# A minibinder against a Fusarium glycosyltransferase

The target was a family 4 glycosyltransferase from the Fusarium fujikuroi species complex, possibly just one domain of it: MRVFLIQTAKGLFSSSGGYKANNALLRYLSSRGHCVRQLCYSYRGEVESYMDSSDEGDSRLCTRVLHMRSESDRPGQDVQVHELCMEDGVETLALDSEAFDAAFGGKFDSSNQLARISAEYIENGTSPGPLMDFISFLQEEIRRFSPTHIISNDGLSMKASLASELAHLSMSRIAVVHTAEQLPFGPFAGGLPGHSSTTREADLFKQLDGI

The starting design was a 94-residue minibinder: SEVDPLLDNDYFRIYIIHLPDGGPPVIVVKLPDDDSDDDDVSLLLALPTDDGELEVFFISKDGEISVLTLPLDLSQEEFSEKISEFIEELEESH

Structure prediction before any mutation:
């Protein structure tokens, strides 16, 4: 298998249970000889900390730049994308979280504006320029890796994987949803219905596919 | 697209969405709500294989992984029974 797991908004050393479980799966699959890749954040000092704690000479770091436009007259942001091989051969793309947040004028997940922009993309397939630059980057990295399986931990990556740019790919798409309140996916917005209304999710999925 | 529940209980909800173009299905895994700040959660994941099977991964709170391989042609009832037995056996093995 070639597994690409997307868990943006989590740093390299995130201690959240969902992040830890995802990393345990990736390490397991890598140890079984599968190709695995993840996309996450790099918080300030995390890449340096990881490189300092790993064996010298075995650490490989490659840094690229993702240019993200601004929504206003402000200059765009150059977001560093760190490519590194983490424990047990987990290939990792880590976005510099400070520069990523700066493209939106502040923390991506702490602003009502950022939440609204994300919801617009999930619902409509379009959004202001900086988010679309990220979505285009994500779709190109998916295409470049040529996964057999994509595991999405957010609605943005799930919607991006279903979009017309990637719809022709014969990859399996898996969405992981931690709570009803954390349903950032367009069809999942508004939470899960009560037990008698699980069919509401099915109806929302049909609307997401537009099919 | 058609949405079928593979597993729906108090702990895990798994759905399969069949795309109209006959492409690979979308699998949705709903985890239990986290009602604490506790970092430790279990994860259940299902990955379809090229051989027409479903690999079900249980990741324990300790990060240990157990795998159950099922044929994709099982009924919903058969999937639910086998996955529930699998999880129950794993919880009892302590």
């Amino acid at each position: 298998m070639r597994v690409f797991l997307i868990q943006t908004a989590k740093g390299l050393f995130s201690s959240s249970g969902g992040y830890k479980a995802n990393n345990a799966l990736l390490r397991y699959l890598s140890s079984r000889g599968h190709c695995v890749r993840q996309l996450c954040y790099s918080y300030r000092g995390e890449v340096e900390s990881y490189m300092d704690s790993s064996d010298e000479g075995d650490s490989r770091l490659c840094t690229r730049v993702l240019h993200m436009r601004s929504e206003s007259d402000r200059p765009g942001q150059d977001v560093q994308v760190h490519e590194l091989c983490m424990e047990d051969g987990v290939e990792t793309l880590a976005l510099d979280s400070e520069a990523f947040d700066a493209a939106f004028g502040g923390k991506f997940d702490s602003s009502n504006q950022l939440a609204r922009i994300s919801a617009e993309y999930i619902e409509n397939g379009t959004s202001p320029g900086p988010l679309m630059d990220f979505i285009s980057f994500l779709q190109e990295e998916i295409r470049r890796f040529s996964p057999t399986h994509i595991i999405s931990n957010d609605g943005l990556s799930m919607k991006a994987s279903l979009a017309s740019e990637l719809a022709h790919l014969s990859m399996s798409r898996i969405a992981v949803v931690h709570t009803a309140e954390q349903l950032p996916f367009g069809p999942f917005a508004g939470g899960l219905p009560g037990h008698s209304s699980t069919t509401r999710e099915a109806d929302l999925f049909k609307q997401l596919d537009g099919i | 697209s058609e949405v079928d529940p593979l597993l729906d209980n108090d702990y895990f909800r798994i759905y399969i969405i069949h795309l109209p173009d006959g492409g690979p299905p979308v699998i949705v895994v709903k985890l239990p709500d986290d009602d604490s700040d506790d970092d430790d959660v279990s994860l259940l994941l299902a990955l379809p294989t090229d051989d027409g099977e479903l690999e079900v991964f249980f990741i324990s709170k300790d990060g240990e992984i157990s795998v159950l391989t099922l044929p994709l042609d099982l009924s919903q009832e058969e999937f639910s029974e086998k996955i529930s037995e699998f999880i129950e056996e794993l919880e009892e093995s302590h």

At the site, the binder's third strand paired through backbone hydrogen bonds with the target strand running from Arg173 to Val177. Its fourth to sixth strands covered the target helix bearing Ala21, Leu25 and Tyr28, while its first residues and second strand met the helix bearing Glu201 and Phe205.

None of these binders was made or tested; all structures and binding effects were computed. Each mutant was built from and compared with the working design, the best so far. Below, replaced residues are always the binder's, and their contact partners the target's.

## The Tyr28 helix and the paired strand

The first mutant had histidine in place of Leu19, which had no steady target contact, and aspartate in place of Ile65, which lay against Ala24 and Tyr28. It was predicted to bind far worse, and no reliable complex emerged. A carboxylate on that nonpolar surface would be costly to strip of water, though the histidine may also have contributed.

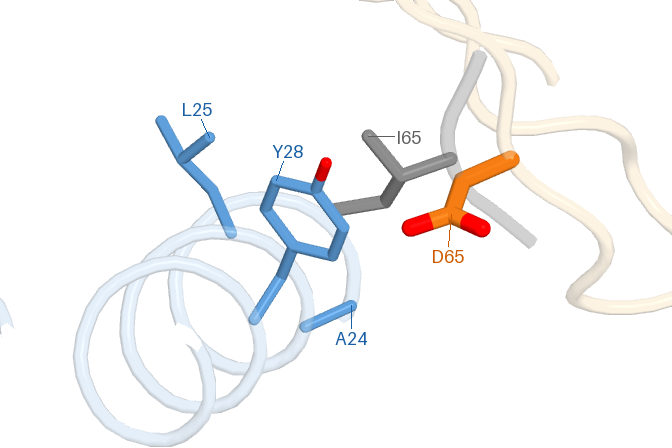
Aspartate in place of Ile65, overlaid on the earlier pose near Ala24, Leu25 and Tyr28, with the old side chain gray, the new one orange and target residues blue. Dashes in these pictures mark polar contacts in a single prediction; the discussion ignores those that don't recur across predictions.

Next came histidine in place of Arg13, then without a steady partner, and lysine in place of Ile27, which paired with the Arg173 and Ala175 backbone and touched Ile174. The pair was expected to reduce affinity sharply. No binding mode could be trusted, perhaps because lysine brought a charge against nonpolar Ile174.

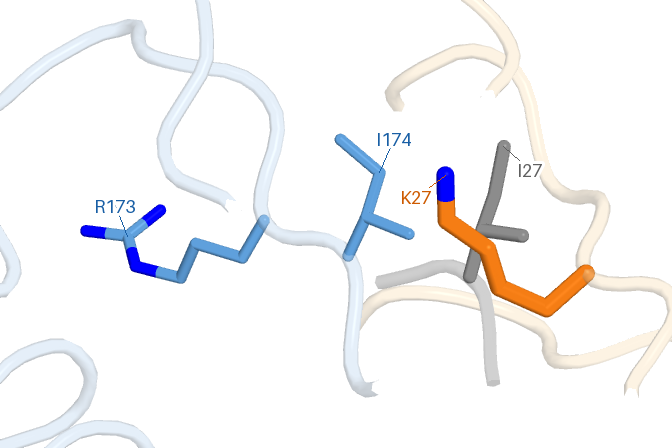
Lysine in place of Ile27, overlaid on the earlier pose beside target Arg173 and Ile174.

Another mutant put aspartate in place of Val41, glycine in place of Leu47 and isoleucine in place of Val67. Val41 had touched Gly17, Val67 had touched Tyr28, and Leu47 had nestled among Met1, His149, Ile151 and Ile174. Binding was predicted to be severely impaired, again without a dependable pose. Glycine was the likeliest culprit, since it would empty that pocket and loosen the strand.

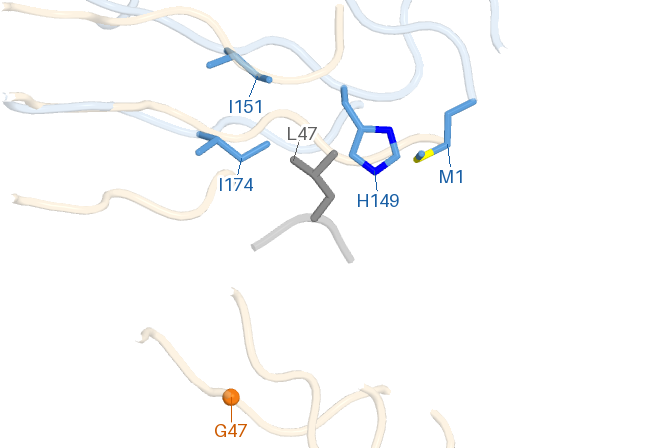
Glycine in place of Leu47, overlaid on the earlier pose among target Met1, His149, Ile151 and Ile174.

Alanine in place of Val26, leucine in place of Phe57 and methionine in place of Ile65 were tried together. Val26 had met Met158 and Arg173, Phe57 had covered Leu25, Tyr28 and Leu29, and Ile65 had rested on Ala24 and Tyr28. This mutant was predicted to bind much worse, and its placement was uncertain. All three side chains remained nonpolar, suggesting that size and shape mattered too.

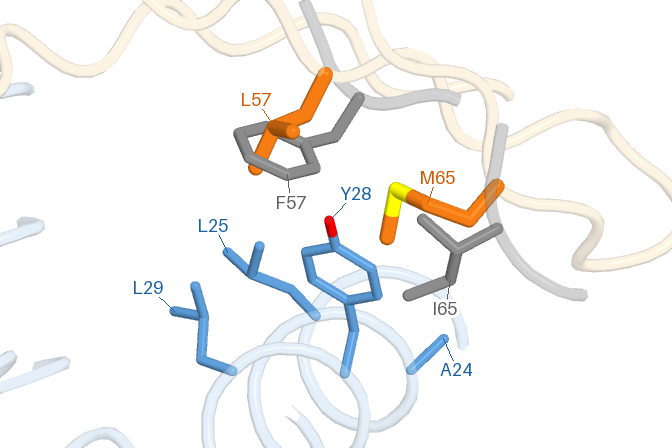
Leucine in place of Phe57 and methionine in place of Ile65, near target Ala24, Leu25, Tyr28 and Leu29.

Valine then went in place of both Ile27, beside Ile174, and Ile65, on Ala24 and Tyr28. These replacements were expected to enhance affinity, and the mutant became the working design. Val27 kept the same contacts, while Val65 touched only Tyr28. The contacts did not explain the gain, although valine's compact, branched side chain suits strands well.

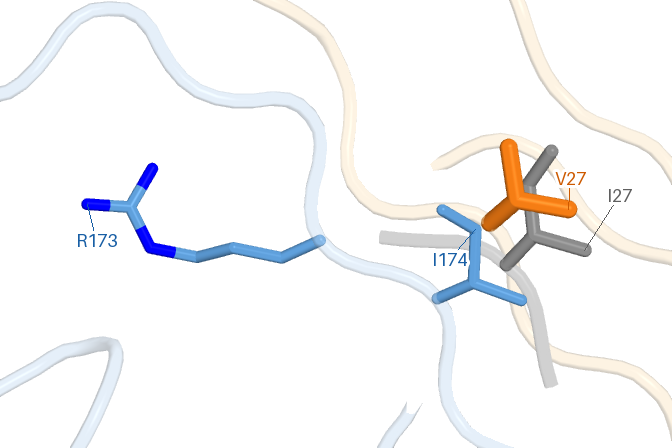
Valine in place of Ile27, beside target Arg173 and Ile174.

## The paired strand and the rim at Arg27

One mutant combined isoleucine in place of Val29, backbone-bonded to Ala175 and Val177, with glutamate in place of Gly63, which grazed Ala24. Predicted binding was about the same, so neither was kept. Ile29 preserved the pairing, and Glu63 formed salt bridges with Lys20 and Arg27. Exposed ion pairs compete with water, which may explain why they brought no net gain.

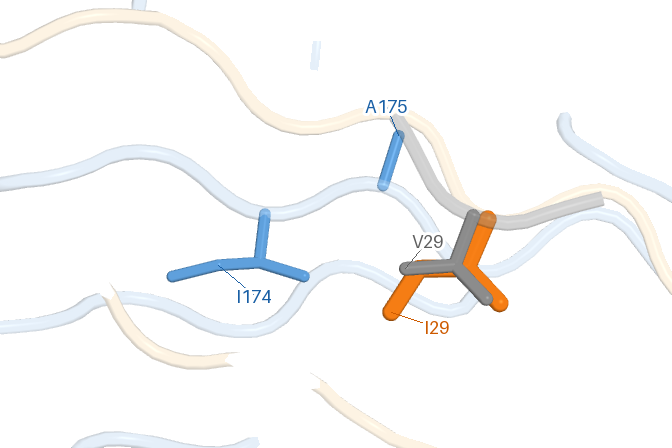
Isoleucine in place of Val29, near target Ile174 and Ala175.

Glutamine in place of Lys30, which leaned on Val177, came with aspartate in place of Glu55, which brushed Met1. Affinity was expected to change little, and the working design stood. Gln30 only skimmed Val177 and Asp55 had no lasting partner, so the original contacts probably contributed little.

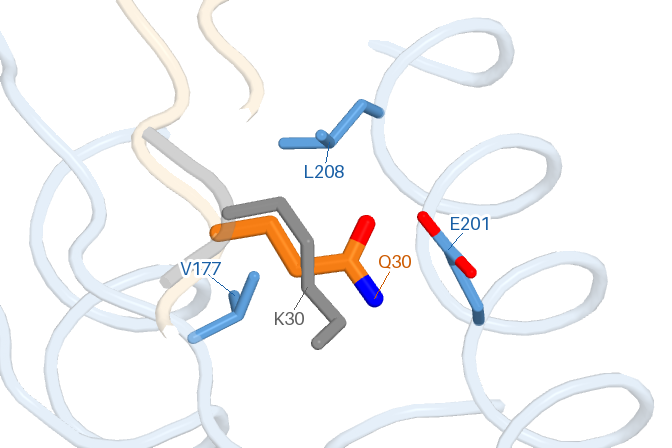
Glutamine in place of Lys30, with target Val177, Glu201 and Leu208.

The next mutant carried isoleucine in place of Val26, valine in place of Lys30 and glutamate in place of Gly63. The old residues had touched Met158 and Arg173, Val177, and (lightly) Ala24, respectively. It was predicted to bind better, and all three replacements entered the working design. Ile26 kept its partners, Val30 lightly touched Val177, Thr179 and Ala180, and Glu63 bridged to Arg27. Since Glu63 had appeared earlier without benefit, the strand-favoring residues at 26 and 30 may have mattered more, but none was isolated.

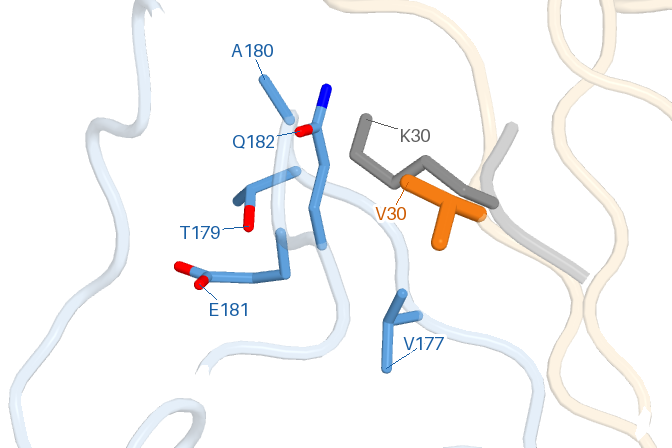
Valine in place of Lys30, with the old binder overlaid on the new pose near target Val177, Thr179 and Ala180.

## Around Gly18, Ala21 and Val177

Tyrosine in place of Leu43, valine in place of Ala46 and serine in place of Ile59 followed. Leu43 had sat on Ala21, Ala46 had grazed Ile174, and Ile59 had covered Ala21 and Leu25. The combination was predicted to impair binding. Tyr43 and Ser59 hydrogen-bonded to the backbone of Gly18 and Ala21, respectively, but the binder shifted and its Asp40 lost a salt bridge to Lys20. The new bonds apparently did not repay the disturbed packing.

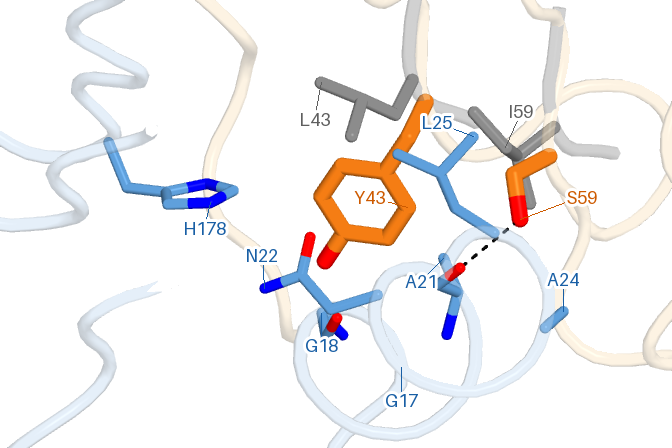
Tyrosine in place of Leu43 and serine in place of Ile59, near target Gly18, Ala21, Leu25 and His178.

A further mutant had isoleucine in place of Val3, tyrosine in place of Val28 and tyrosine in place of Glu63. In the working design, Val3 touched Pro187 and Phe188, Val28 touched Leu183 and Phe205, and Glu63 met Ala24 and Arg27. No real change in affinity was predicted, and it was set aside. Ile3 reached Phe205, Tyr28 of the binder spread over Ala175, Val177, Phe205 and Leu208, and Tyr63 met Gly17, Lys20 and Ala21. Added packing may have offset the lost salt bridges to Arg27 and Lys20.

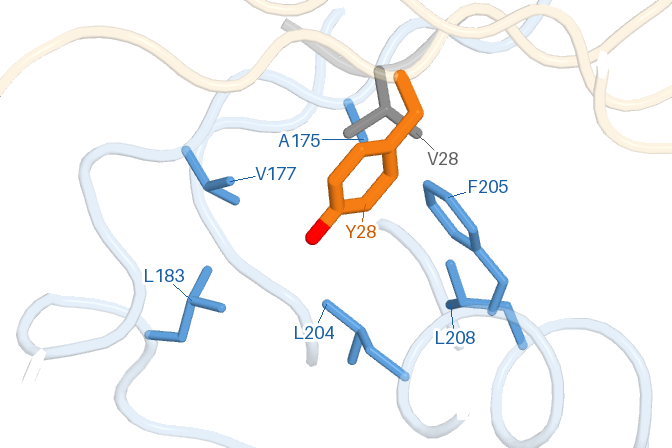
Tyrosine in place of Val28, among target Ala175, Val177, Phe205 and Leu208.

Then came tyrosine in place of Leu31, which lay along Val176 to His178, and glutamate in place of Val41, which touched Gly17. The mutant was predicted to bind better and took over as the working design. Tyr31 kept the backbone bond to Val177, reached Gly18 and hydrogen-bonded to Asn22, while Glu41 had no steady contact. A ring with a polar tip plausibly suited this partly polar pocket, though tyrosine was never tried alone.

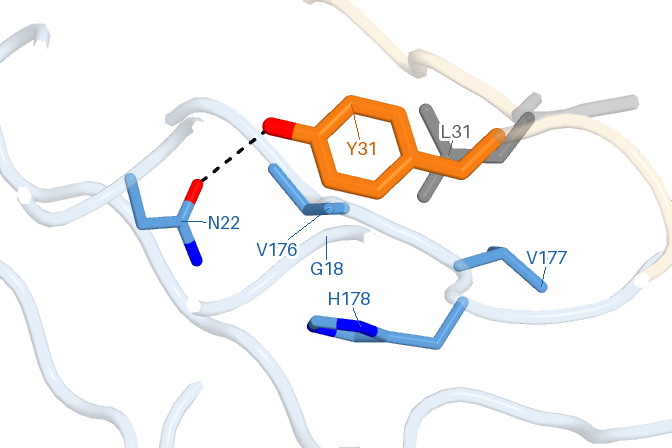
Tyrosine in place of Leu31, among target Gly18, Asn22, Val176, Val177 and His178.

Arginine in place of Pro32 and methionine in place of Ile87 altered two residues lacking steady target contacts. They were expected to reduce affinity and were dropped. Arg32 merely grazed Thr179, Met87 stayed clear of the target, and binder Tyr31 lost Gly18 and Asn22. Proline's rigidity may have helped position its neighbor.

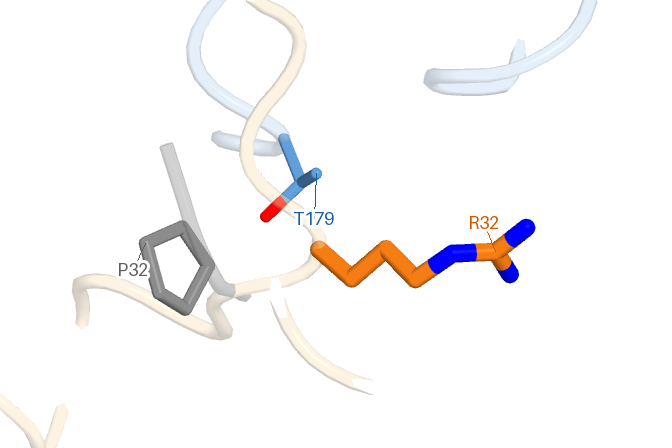
Arginine in place of Pro32, near target Thr179.

## The Glu201 side and nearby strands

Arginine in place of Tyr15, which hydrogen-bonded to and rested on Glu201, accompanied glutamate in place of Val30, which brushed Val177 and Glu201. The prediction was for worse binding. Arg15 found no steady partner, and Glu30 touched Val177 but sat near the like charge of Glu201, probably a source of repulsion. Binder Tyr31 again lost Gly18 and Asn22.

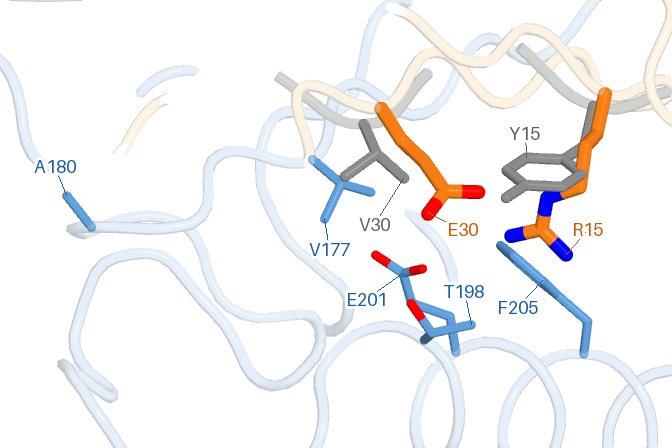
Glutamate in place of Val30 and arginine in place of Tyr15, with target Val177, Glu201 and Phe205.

Arginine in place of Tyr15 was also paired with alanine in place of Val30, changing the same two neighbors of Glu201. This too was predicted to impair binding. The pose moved, bringing Arg15 onto Leu208 and Ala30 onto Phe205. Alanine carries no charge, so repulsion could not explain both mutants; losing tyrosine and the branched valine together might.

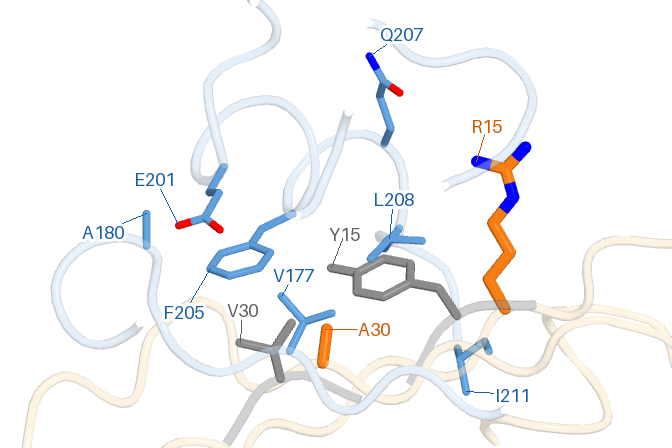
Arginine in place of Tyr15 and alanine in place of Val30, with target Glu201, Phe205 and Leu208.

Methionine was put in place of both Arg13, by now salt-bridged to Glu201, and Phe57, on Leu25, Tyr28 and Leu29. Affinity was expected to fall steeply. In the shifted complex, Met13 had no steady contact and Met57 had lost Leu25. Both positions had also been changed in earlier mutants with large predicted losses, so either the charge or the ring could have been important.

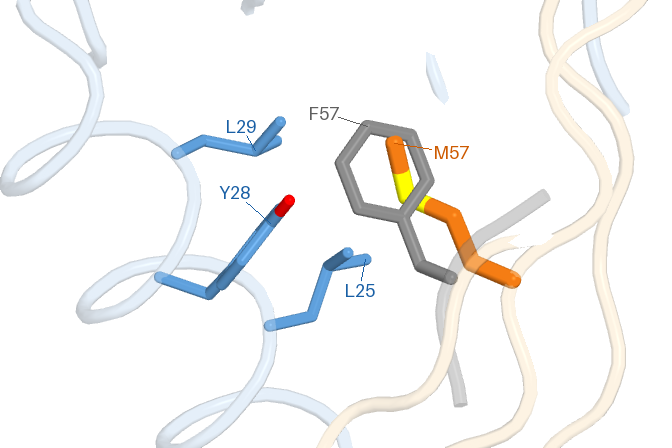
Methionine in place of Phe57, against target Leu25, Tyr28 and Leu29.

Arginine in place of Tyr15 returned with threonine in place of Ile26 and isoleucine in place of Val29. Tyr15 had bonded to Glu201, Ile26 had touched Met158, and Val29 had paired with Ala175 and Val177. The mutant was predicted to bind about as well and was not adopted. The binder shifted: Arg15 grazed Gly210 and Ile211, Thr26 met Arg173, Ile29 kept its pairing, and binder Pro25 gained a backbone bond to Ser172. That bond may have compensated, since neither Tyr15 nor the contacts of binder Tyr31 with Gly18 and Asn22 proved indispensable.

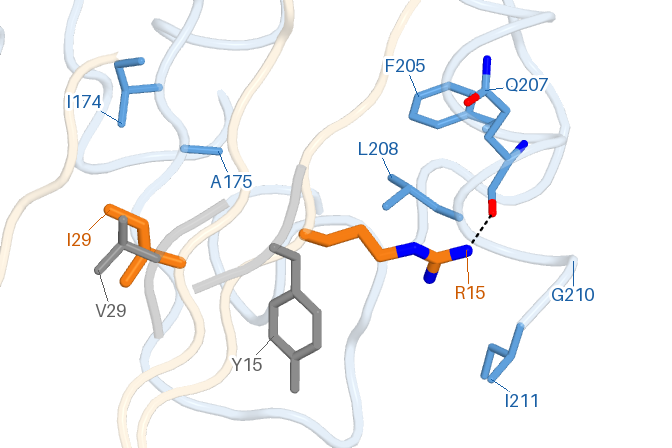
Isoleucine in place of Val29 and arginine in place of Tyr15, with target Ile174, Ala175, Gly210 and Ile211.

## The interface as a whole

The best design overall carried Ile26, Val27, Val30, Tyr31, Glu41, Glu63 and Val65. It was predicted to bind far better than the start, with a confidently modelled interface.

Its sequence was: SEVDPLLDNDYFRIYIIHLPDGGPPIVVVVYPDDDSDDDDESLLLALPTDDGELEVFFISKDEEVSVLTLPLDLSQEEFSEKISEFIEELEESH

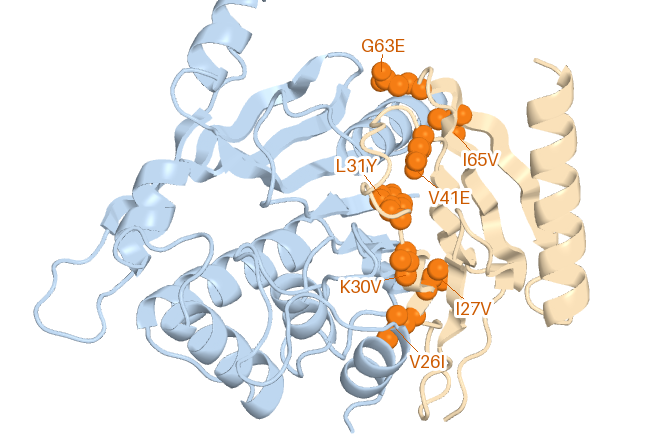
The final complex, with the target pale blue, the binder pale orange and side chains that differ from the start as orange spheres.

Replacements always came in groups, so each preference remained an inference. The predictions favored a binder strand paired with target Arg173 to Val177, with branched side chains at binder positions 26 to 30 and tyrosine at 31 reaching toward target Asn22. They favored nonpolar cover from binder Leu47 in the Ile151 and Ile174 pocket, and from binder Leu43, Phe57, Ile59 and Val65 along the target's Ala21 to Leu29 helix. At the edges they favored keeping binder Arg13 and, less firmly, Tyr15 near target Glu201, along with binder Pro32, while position 63 was tolerant. They argued against charges at binder positions 27 and 65, an acid at 30, stripping the side chain from 47, and giving up the aromatic ring at 57.